An arginine on a strand of the small ribosomal subunit protein uS11, the bacterial target, stands out at the binding site: it meets a charged, an aliphatic and an aromatic side chain of the starting design, a 76-residue minibinder. All structures, gains, losses and neutral results described here are computed, not measured.

Target sequence: MKSKDKVKKKQAIPSFAIVSIVAGFNNTLITIAGSDGRVICRGSTGVVGFKGARRSTPYAASIAADKVGKDAYALGVREVAVKLKGPGQGRISAVKSLRSAGLKISSITDVTPIPHNGCRPRKRRRG

Starting binder: SHNEEEELELDARRMIRGLAEPLLELAEIMIEKGKASKEYLQELKDVFQDFAEEVGYPEGIEEFNARIDAIEKRLQ

The two are predicted to dock like this:
């Protein structure tokens, strides 16, 4: 009745994790890390098959986030704090997909260091 | 167009930095608590490598790998 070969899982995955969504102009990257700093799941719009500029679309981000979120849920994650970075348009769609995958969003923080003025046509400076 | 290439390179560097900085902050906390290992730090390097290849900018991770090496040495 008992079949103990060895410890099957050496640590419980925390139910709370930190999600980083980094949205660039040509890609959206997603990581989910536990409070212990270990990456639990990761993905990107490129990994799920999107190419070129489509990798930065809201639809691509939603597909990537759905996959990563469902993987995290299956591992035991239930609640996440989300950190959003970058100018890409898939940030909100990714958050919505994480919630639809079953994760409770405890906070959303935009930590983008890049200025909001993306309309500067050139950045060349001499002094 | 050279301006487009510069913008794409800057975007890739920002993306890699955006992923790496939160993980490095956690790594420093875990090392201060005595809960990190060389294996854990190598796992971070592997994550950075995967994403650097995804965005086509492998040179973008050299800074962060060096920071991991420095973190490891500071806590011995």
């Amino acid at each position: 009745m008992k079949s103990k070969d060895k410890v099957k899982k050496k640590q419980a995955i925390p139910s709370f994790a930190i999600v980083s969504i980094v949205a660039g102009f040509n890609n959206t990257l997603i990581t989910i890390a536990g409070s212990d700093g270990r990456v639990i799941c990761r993905g990107s719009t490129g990994v799920v098959g999107f190419k070129g500029a489509r990798r930065s679309t809201p639809y691509a981000a939603s597909i990537a986030a759905d996959k990563v979120g469902k993987d995290a849920y299956a591992l035991g994650v239930r609640e996440v704090a989300v950190k959003l970075k970058g100018p890409g348009q898939g940030r909100i769609s990714a958050v919505k997909s994480l919630r639809s995958a079953g994760l409770k969003i405890s906070s959303i923080t935009d930590v983008t260091p890049i200025p909001h003025n993306g309309c500067r046509p050139r950045k060349r400076r001499r002094g | 167009s050279h301006n487009e290439e510069e913008e794409l390179e800057l975007d890739a560097r920002r993306m890699i930095r955006g992923l790496a900085e939160p993980l490095l902050e956690l790594a420093e906390i875990m090392i201060e608590k005595g809960k990190a290992s060389k294996e854990y730090l190598q796992e971070l390097k592997d994550v950075f490598q995967d994403f650097a290849e995804e965005v086509g900018y492998p040179e973008g991770i050299e800074e962060f790998n060096a920071r991991i090496d420095a973190i490891e040495k500071r806590l011995q």

The binder contacts the target through its first two helices. Each mutant is made from, and compared with, the best design so far, called the incumbent.

## Mutant 1: E54R

E54R merits attention because it is predicted to impair binding. Binder Glu54, on helix 2, hydrogen bonds to target Asn27, Ser44 and the backbone of Gly46. With arginine, no reliable pose emerges, plausibly because a hydrogen-bond acceptor has become a longer, positively charged donor. The starting design remains the incumbent.

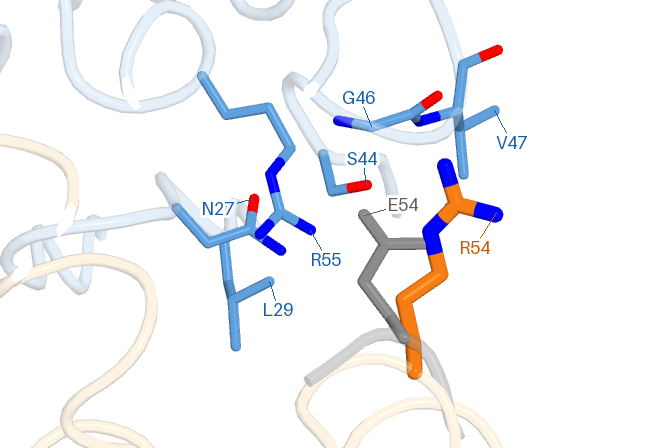
E54R is overlaid on the earlier pose near target Asn27, Ser44 and Gly46, with the old side chain gray, the new one orange and target residues blue. These views use one predicted model apiece and draw its polar contacts as dashes; the discussion ignores those that don't recur across predictions.

## Mutant 2: D11M

D11M reads as a loss for predicted binding. Binder Asp11, on helix 1, rests against target Gly24 and Phe25 and hydrogen bonds to the Phe25 backbone. The mutant cannot be placed with confidence, and methionine is probably a poor partner for the polar backbone of this loop. Aspartate is retained.

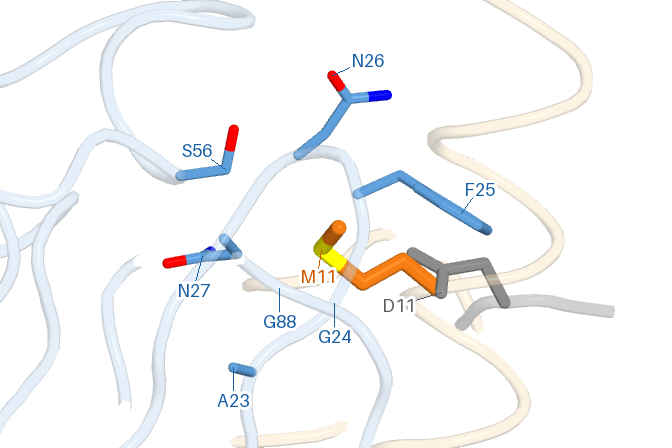
D11M is overlaid on the earlier pose near target Gly24, Phe25 and Asn26.

## Mutant 3: Y40N

Carrying Y40N, the binder is expected to attach more firmly. Binder Tyr40, on helix 2, lies against target Gly37 and Arg38, whereas asparagine both touches Arg38 and hydrogen bonds to it. Elsewhere, binder Leu26 gains contact with target Ala33, and binder Ile29 with target Asp36 and Gly37, while binder Met30 and Glu54 lose their packing against target Asp36 and Ser44, respectively. The smaller polar side chain may let helix 1 settle differently against the loop. This mutant becomes the incumbent.

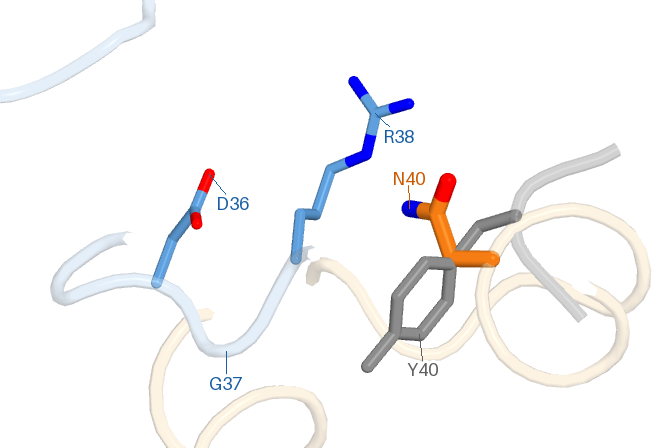
Y40N is shown with target Asp36, Gly37 and Arg38.

## Mutant 4: V47S

Introducing V47S yields a large decline in predicted binding. Binder Val47, on helix 2, sits against target Val39 and Arg42, and the mutant has no dependable pose. Serine likely offers too little nonpolar surface to cover that valine and the aliphatic stem of the arginine. The substitution is dropped.

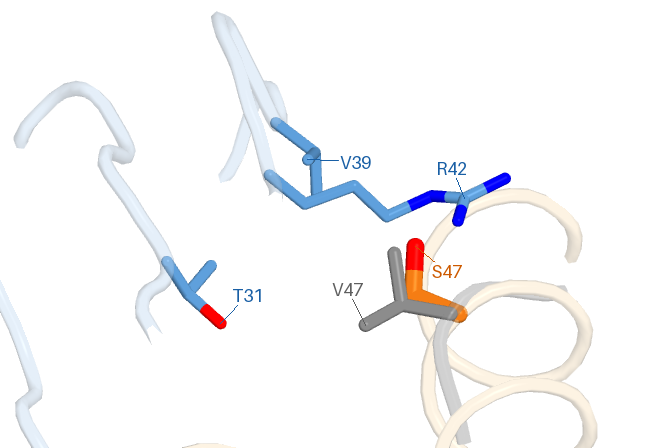
V47S is shown with target Thr31, Val39 and Arg42.

## Mutant 5: F51M

Once F51M is in place, the binder is predicted to bind far more loosely. The ring of binder Phe51, on helix 2, covers target strand residues Leu29, Arg42 and Gly43. Methionine leaves the pose unresolved, which suggests that a flexible hydrophobic chain cannot replace a broad, flat ring here. The incumbent stands.

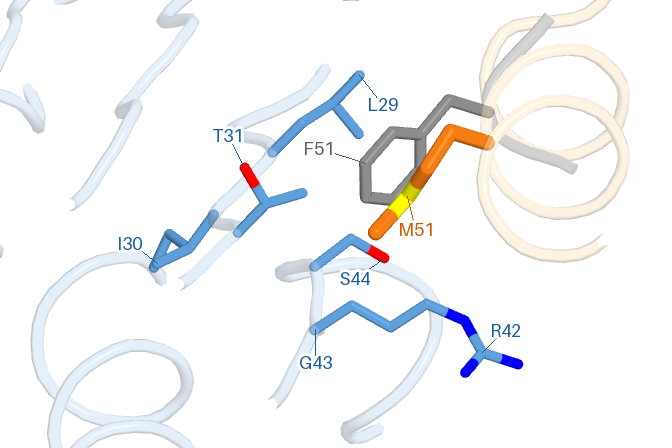
F51M is shown with target Leu29, Arg42 and Gly43.

## Mutant 6: I29R

I29R is of interest because it severely impairs modelled binding. Binder Ile29, on helix 1, contacts target Asp36 and Gly37. Arginine could in principle pair with that aspartate, but no trustworthy pose supports this. Lost packing or repulsion from nearby target Lys83 may contribute. Isoleucine stays.

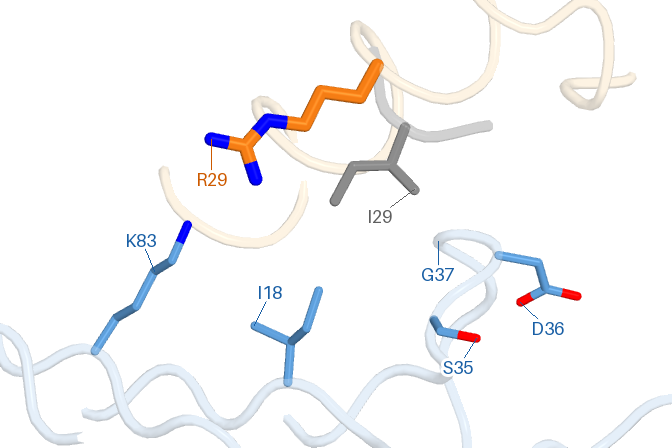
I29R is overlaid on the earlier pose near target Asp36, Gly37 and Lys83.

## Mutant 7: V55A

V55A amounts to a large loss for predicted binding. Binder Val55, on helix 2, leans on target Asn27 and Leu29. The placement of the mutant is uncertain, and alanine is presumably too short to maintain that contact. The incumbent is unchanged.

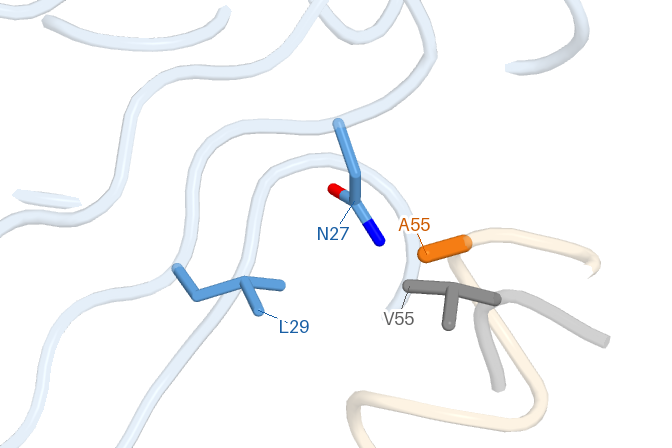
V55A is shown with target Asn27 and Leu29.

## Mutant 8: E54L

With E54L, the binder is expected to attach much less firmly. A leucine side chain cannot reproduce the hydrogen bonds from binder Glu54 to target Asn27, Ser44 and the Gly46 backbone, and no convincing pose results. Since arginine also fares poorly, the position appears to need an acceptor. Glutamate is kept.

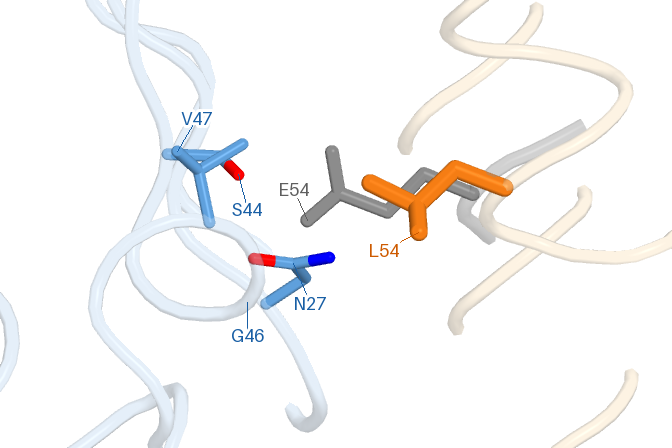
E54L is overlaid on the earlier pose near target Asn27, Ser44 and Gly46.

## Mutant 9: L19R

Introducing L19R produces a steep decline in computed binding. Binder Leu19, on helix 1, only grazes target Val22, Leu29 and Thr31, yet the mutant lacks a reliable pose. The likely cost lies in fitting a long, charged side chain over a largely nonpolar patch. The mutant is set aside.

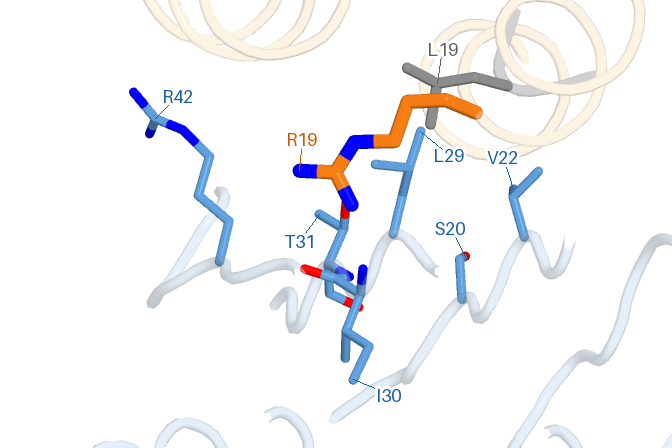
L19R is overlaid on the earlier pose near target Val22, Leu29 and Thr31.

## Mutant 10: L26Y

Once L26Y is made, the binder is predicted to bind more tightly. Binder Leu26, on helix 1, touches target Ala33 and Gly37. Tyrosine preserves these contacts, reaches target Val39 and hydrogen bonds to target Ser20 and Thr31, while binder Phe51 also gains contact with that threonine. A ring tipped with a hydroxyl seems to suit this mixed polar and nonpolar surface. The incumbent now carries Y40N+L26Y.

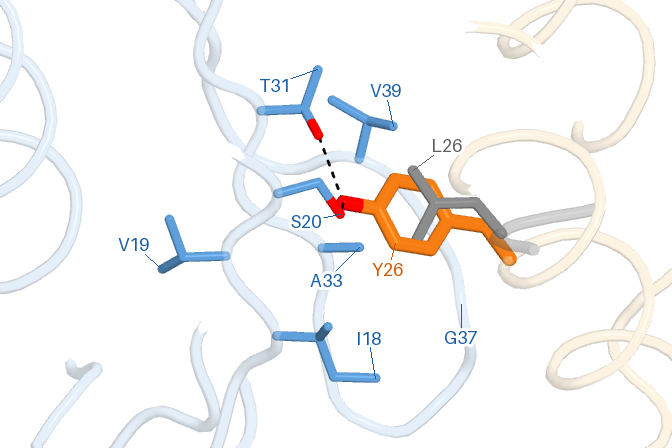
L26Y is shown with target Ser20, Thr31, Ala33, Gly37 and Val39.

## Mutant 11: F51V

F51V deserves note because it is predicted to weaken binding greatly. Binder Phe51 now spans target Leu29, Thr31, Arg42 and Gly43, whereas the valine mutant cannot be positioned reliably. Together with F51M, this points to a need for the size and shape of the ring, beyond hydrophobicity alone. Phenylalanine remains.

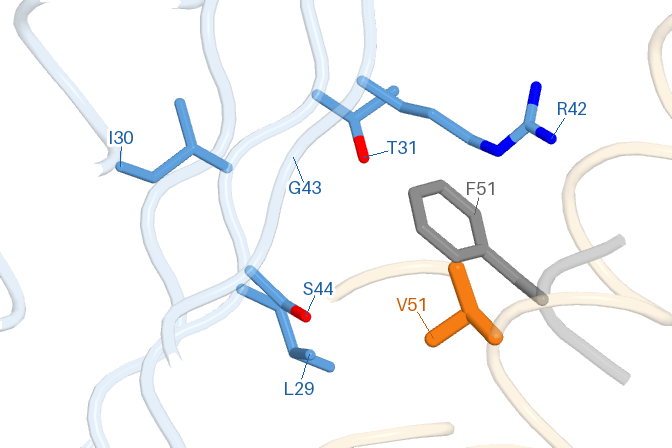
F51V is shown with target Leu29, Thr31, Arg42 and Gly43.

## Mutant 12: D11E

D11E registers as a large loss for modelled binding. In the incumbent, binder Asp11 contacts target Gly24 and Phe25 and hydrogen bonds to the Phe25 backbone and to both the backbone and side chain of target Asn26. Glutamate keeps only the Phe25 interactions. Binder Leu19 gains contact with target Val22, but binder Lys33 loses target Asp36. Because the charge is conserved, the extra methylene probably spoils the fit to the loop. The incumbent holds.

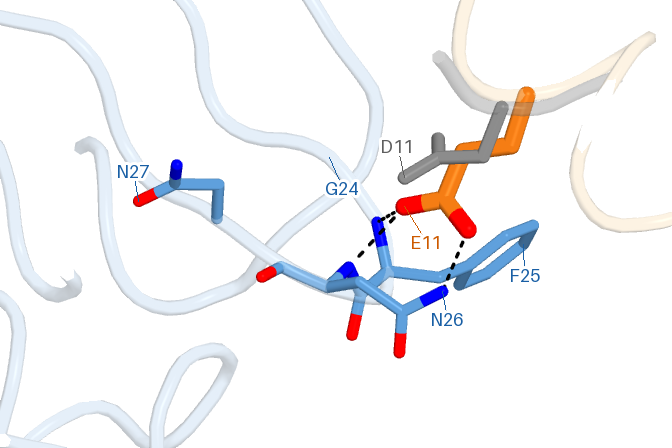
D11E is shown with target Gly24, Phe25 and Asn26.

## Mutant 13: P22L

Bearing P22L, the binder is predicted to attach more firmly. Binder Pro22, within helix 1, touches target Ser20, and leucine extends the contact to target Lys85. Binder Leu19 gains packing against target Val22, and binder Glu21 against target Lys85. Binder Tyr26 trades its hydrogen bonds with target Ser20 and Thr31 for bonding to the target Gly34 backbone, and binder Glu25 loses a salt bridge to target Lys83. Added packing and a more regular helix may outweigh these losses. P22L joins the incumbent.

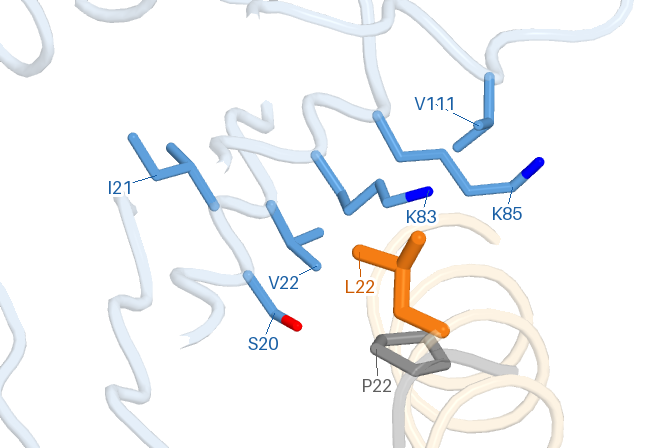
P22L is shown with target Ser20, Val22, Lys83 and Lys85.

## Mutant 14: Y26W

Introducing Y26W gives a decline in predicted binding. Binder Tyr26 now lies against target Ile18, Ala33 and Gly37 and hydrogen bonds to the target backbone at Gly34, Gly37 and Arg38. Tryptophan retains the packing and extends it to Gly34 but forms none of those bonds, and binder Met30 loses contact with target Ser35. The hydroxyl thus appears to matter more than added bulk. Tyrosine is retained.

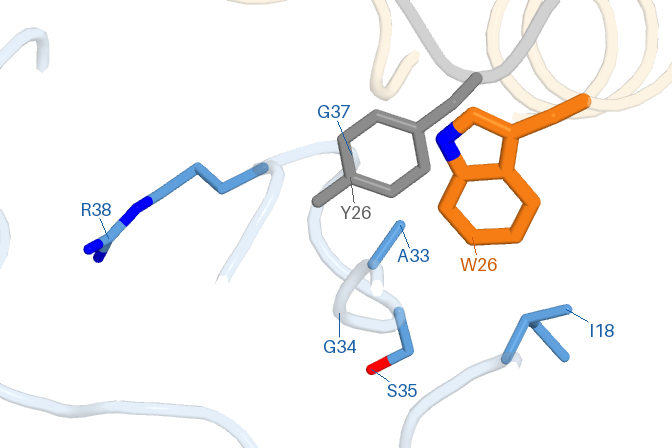
Y26W is shown with target Ile18, Ala33, Gly34 and Gly37.

## Mutant 15: R14Q

Once R14Q is present, the binder is expected to bind about as before. Binder Arg14, on helix 1, merely brushes target Phe25, and glutamine makes no persistent contact, so little seems to be at stake. The substitution is not carried forward.

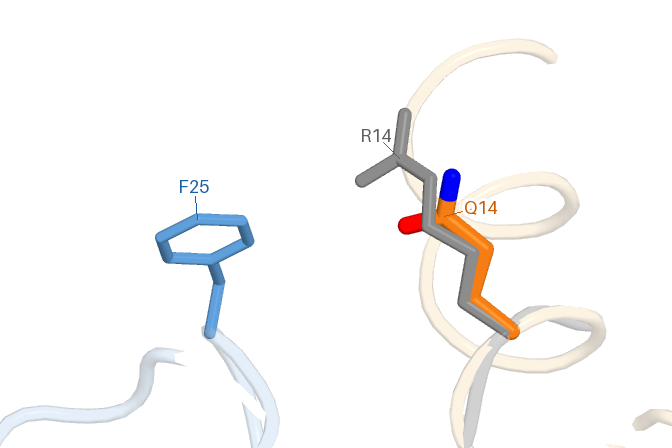
R14Q is shown with target Phe25.

## Mutant 16: E25D

E25D is informative because it leaves predicted binding essentially unmoved. Binder Glu25, on helix 1, has only marginal contact with target Lys83, and the shorter aspartate has no lasting contact. With the salt bridge already gone after P22L, there is probably little left to lose. The incumbent stays.

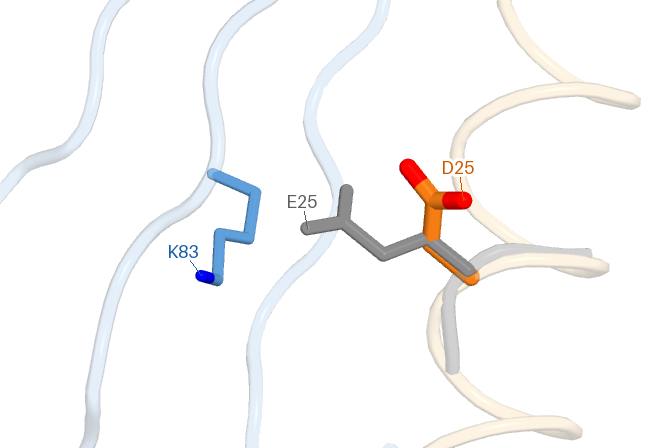
E25D is shown with target Lys83.

## The final design

The best design carries P22L+L26Y+Y40N. It is predicted to bind far better than the starting design, and its interface is modelled with confidence.

Final binder: SHNEEEELELDARRMIRGLAELLLEYAEIMIEKGKASKENLQELKDVFQDFAEEVGYPEGIEEFNARIDAIEKRLQ

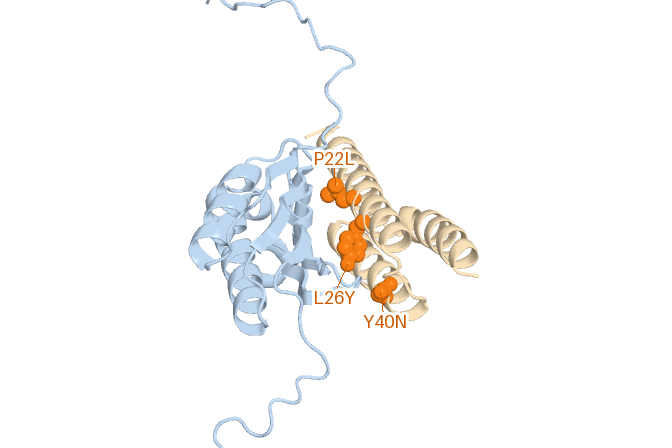
The final complex shows the target in pale blue and the binder in pale orange, with side chains that differ from the start as orange spheres.

## What the target favors

The predictions favor a nonpolar center over the target strands. On helix 2, binder Phe51 supplies a ring against target Leu29, Arg42 and Gly43, flanked by binder Val47 and Val55. On helix 1, they favor leucine at binder position 19, against target Val22, and at position 22, against target Ser20 and Lys85. Binder Met15 also lies in this center, and binder Glu43 and Asp50 form salt bridges with target Arg38 and Arg42, respectively, although no mutant tests these positions.

Around the center, the predictions favor closely fitted hydrogen bonding. Binder Asp11 suits the target loop at Phe25 and Asn26, and binder Glu54 suits target Asn27 and Ser44. Binder Tyr26 and a small amide at binder position 40 engage the target from Gly34 to Arg38. Binder positions 14 and 25 are peripheral and tolerate the substitutions tried.

The changes to avoid in the binder, by the same predictions, are shrinking the valines at 47 and 55, removing the ring at 51, placing arginine at 19, 29 or 54, lengthening the aspartate at 11, and exchanging the hydrogen-bonding groups at 11, 26 or 54 for hydrophobic bulk.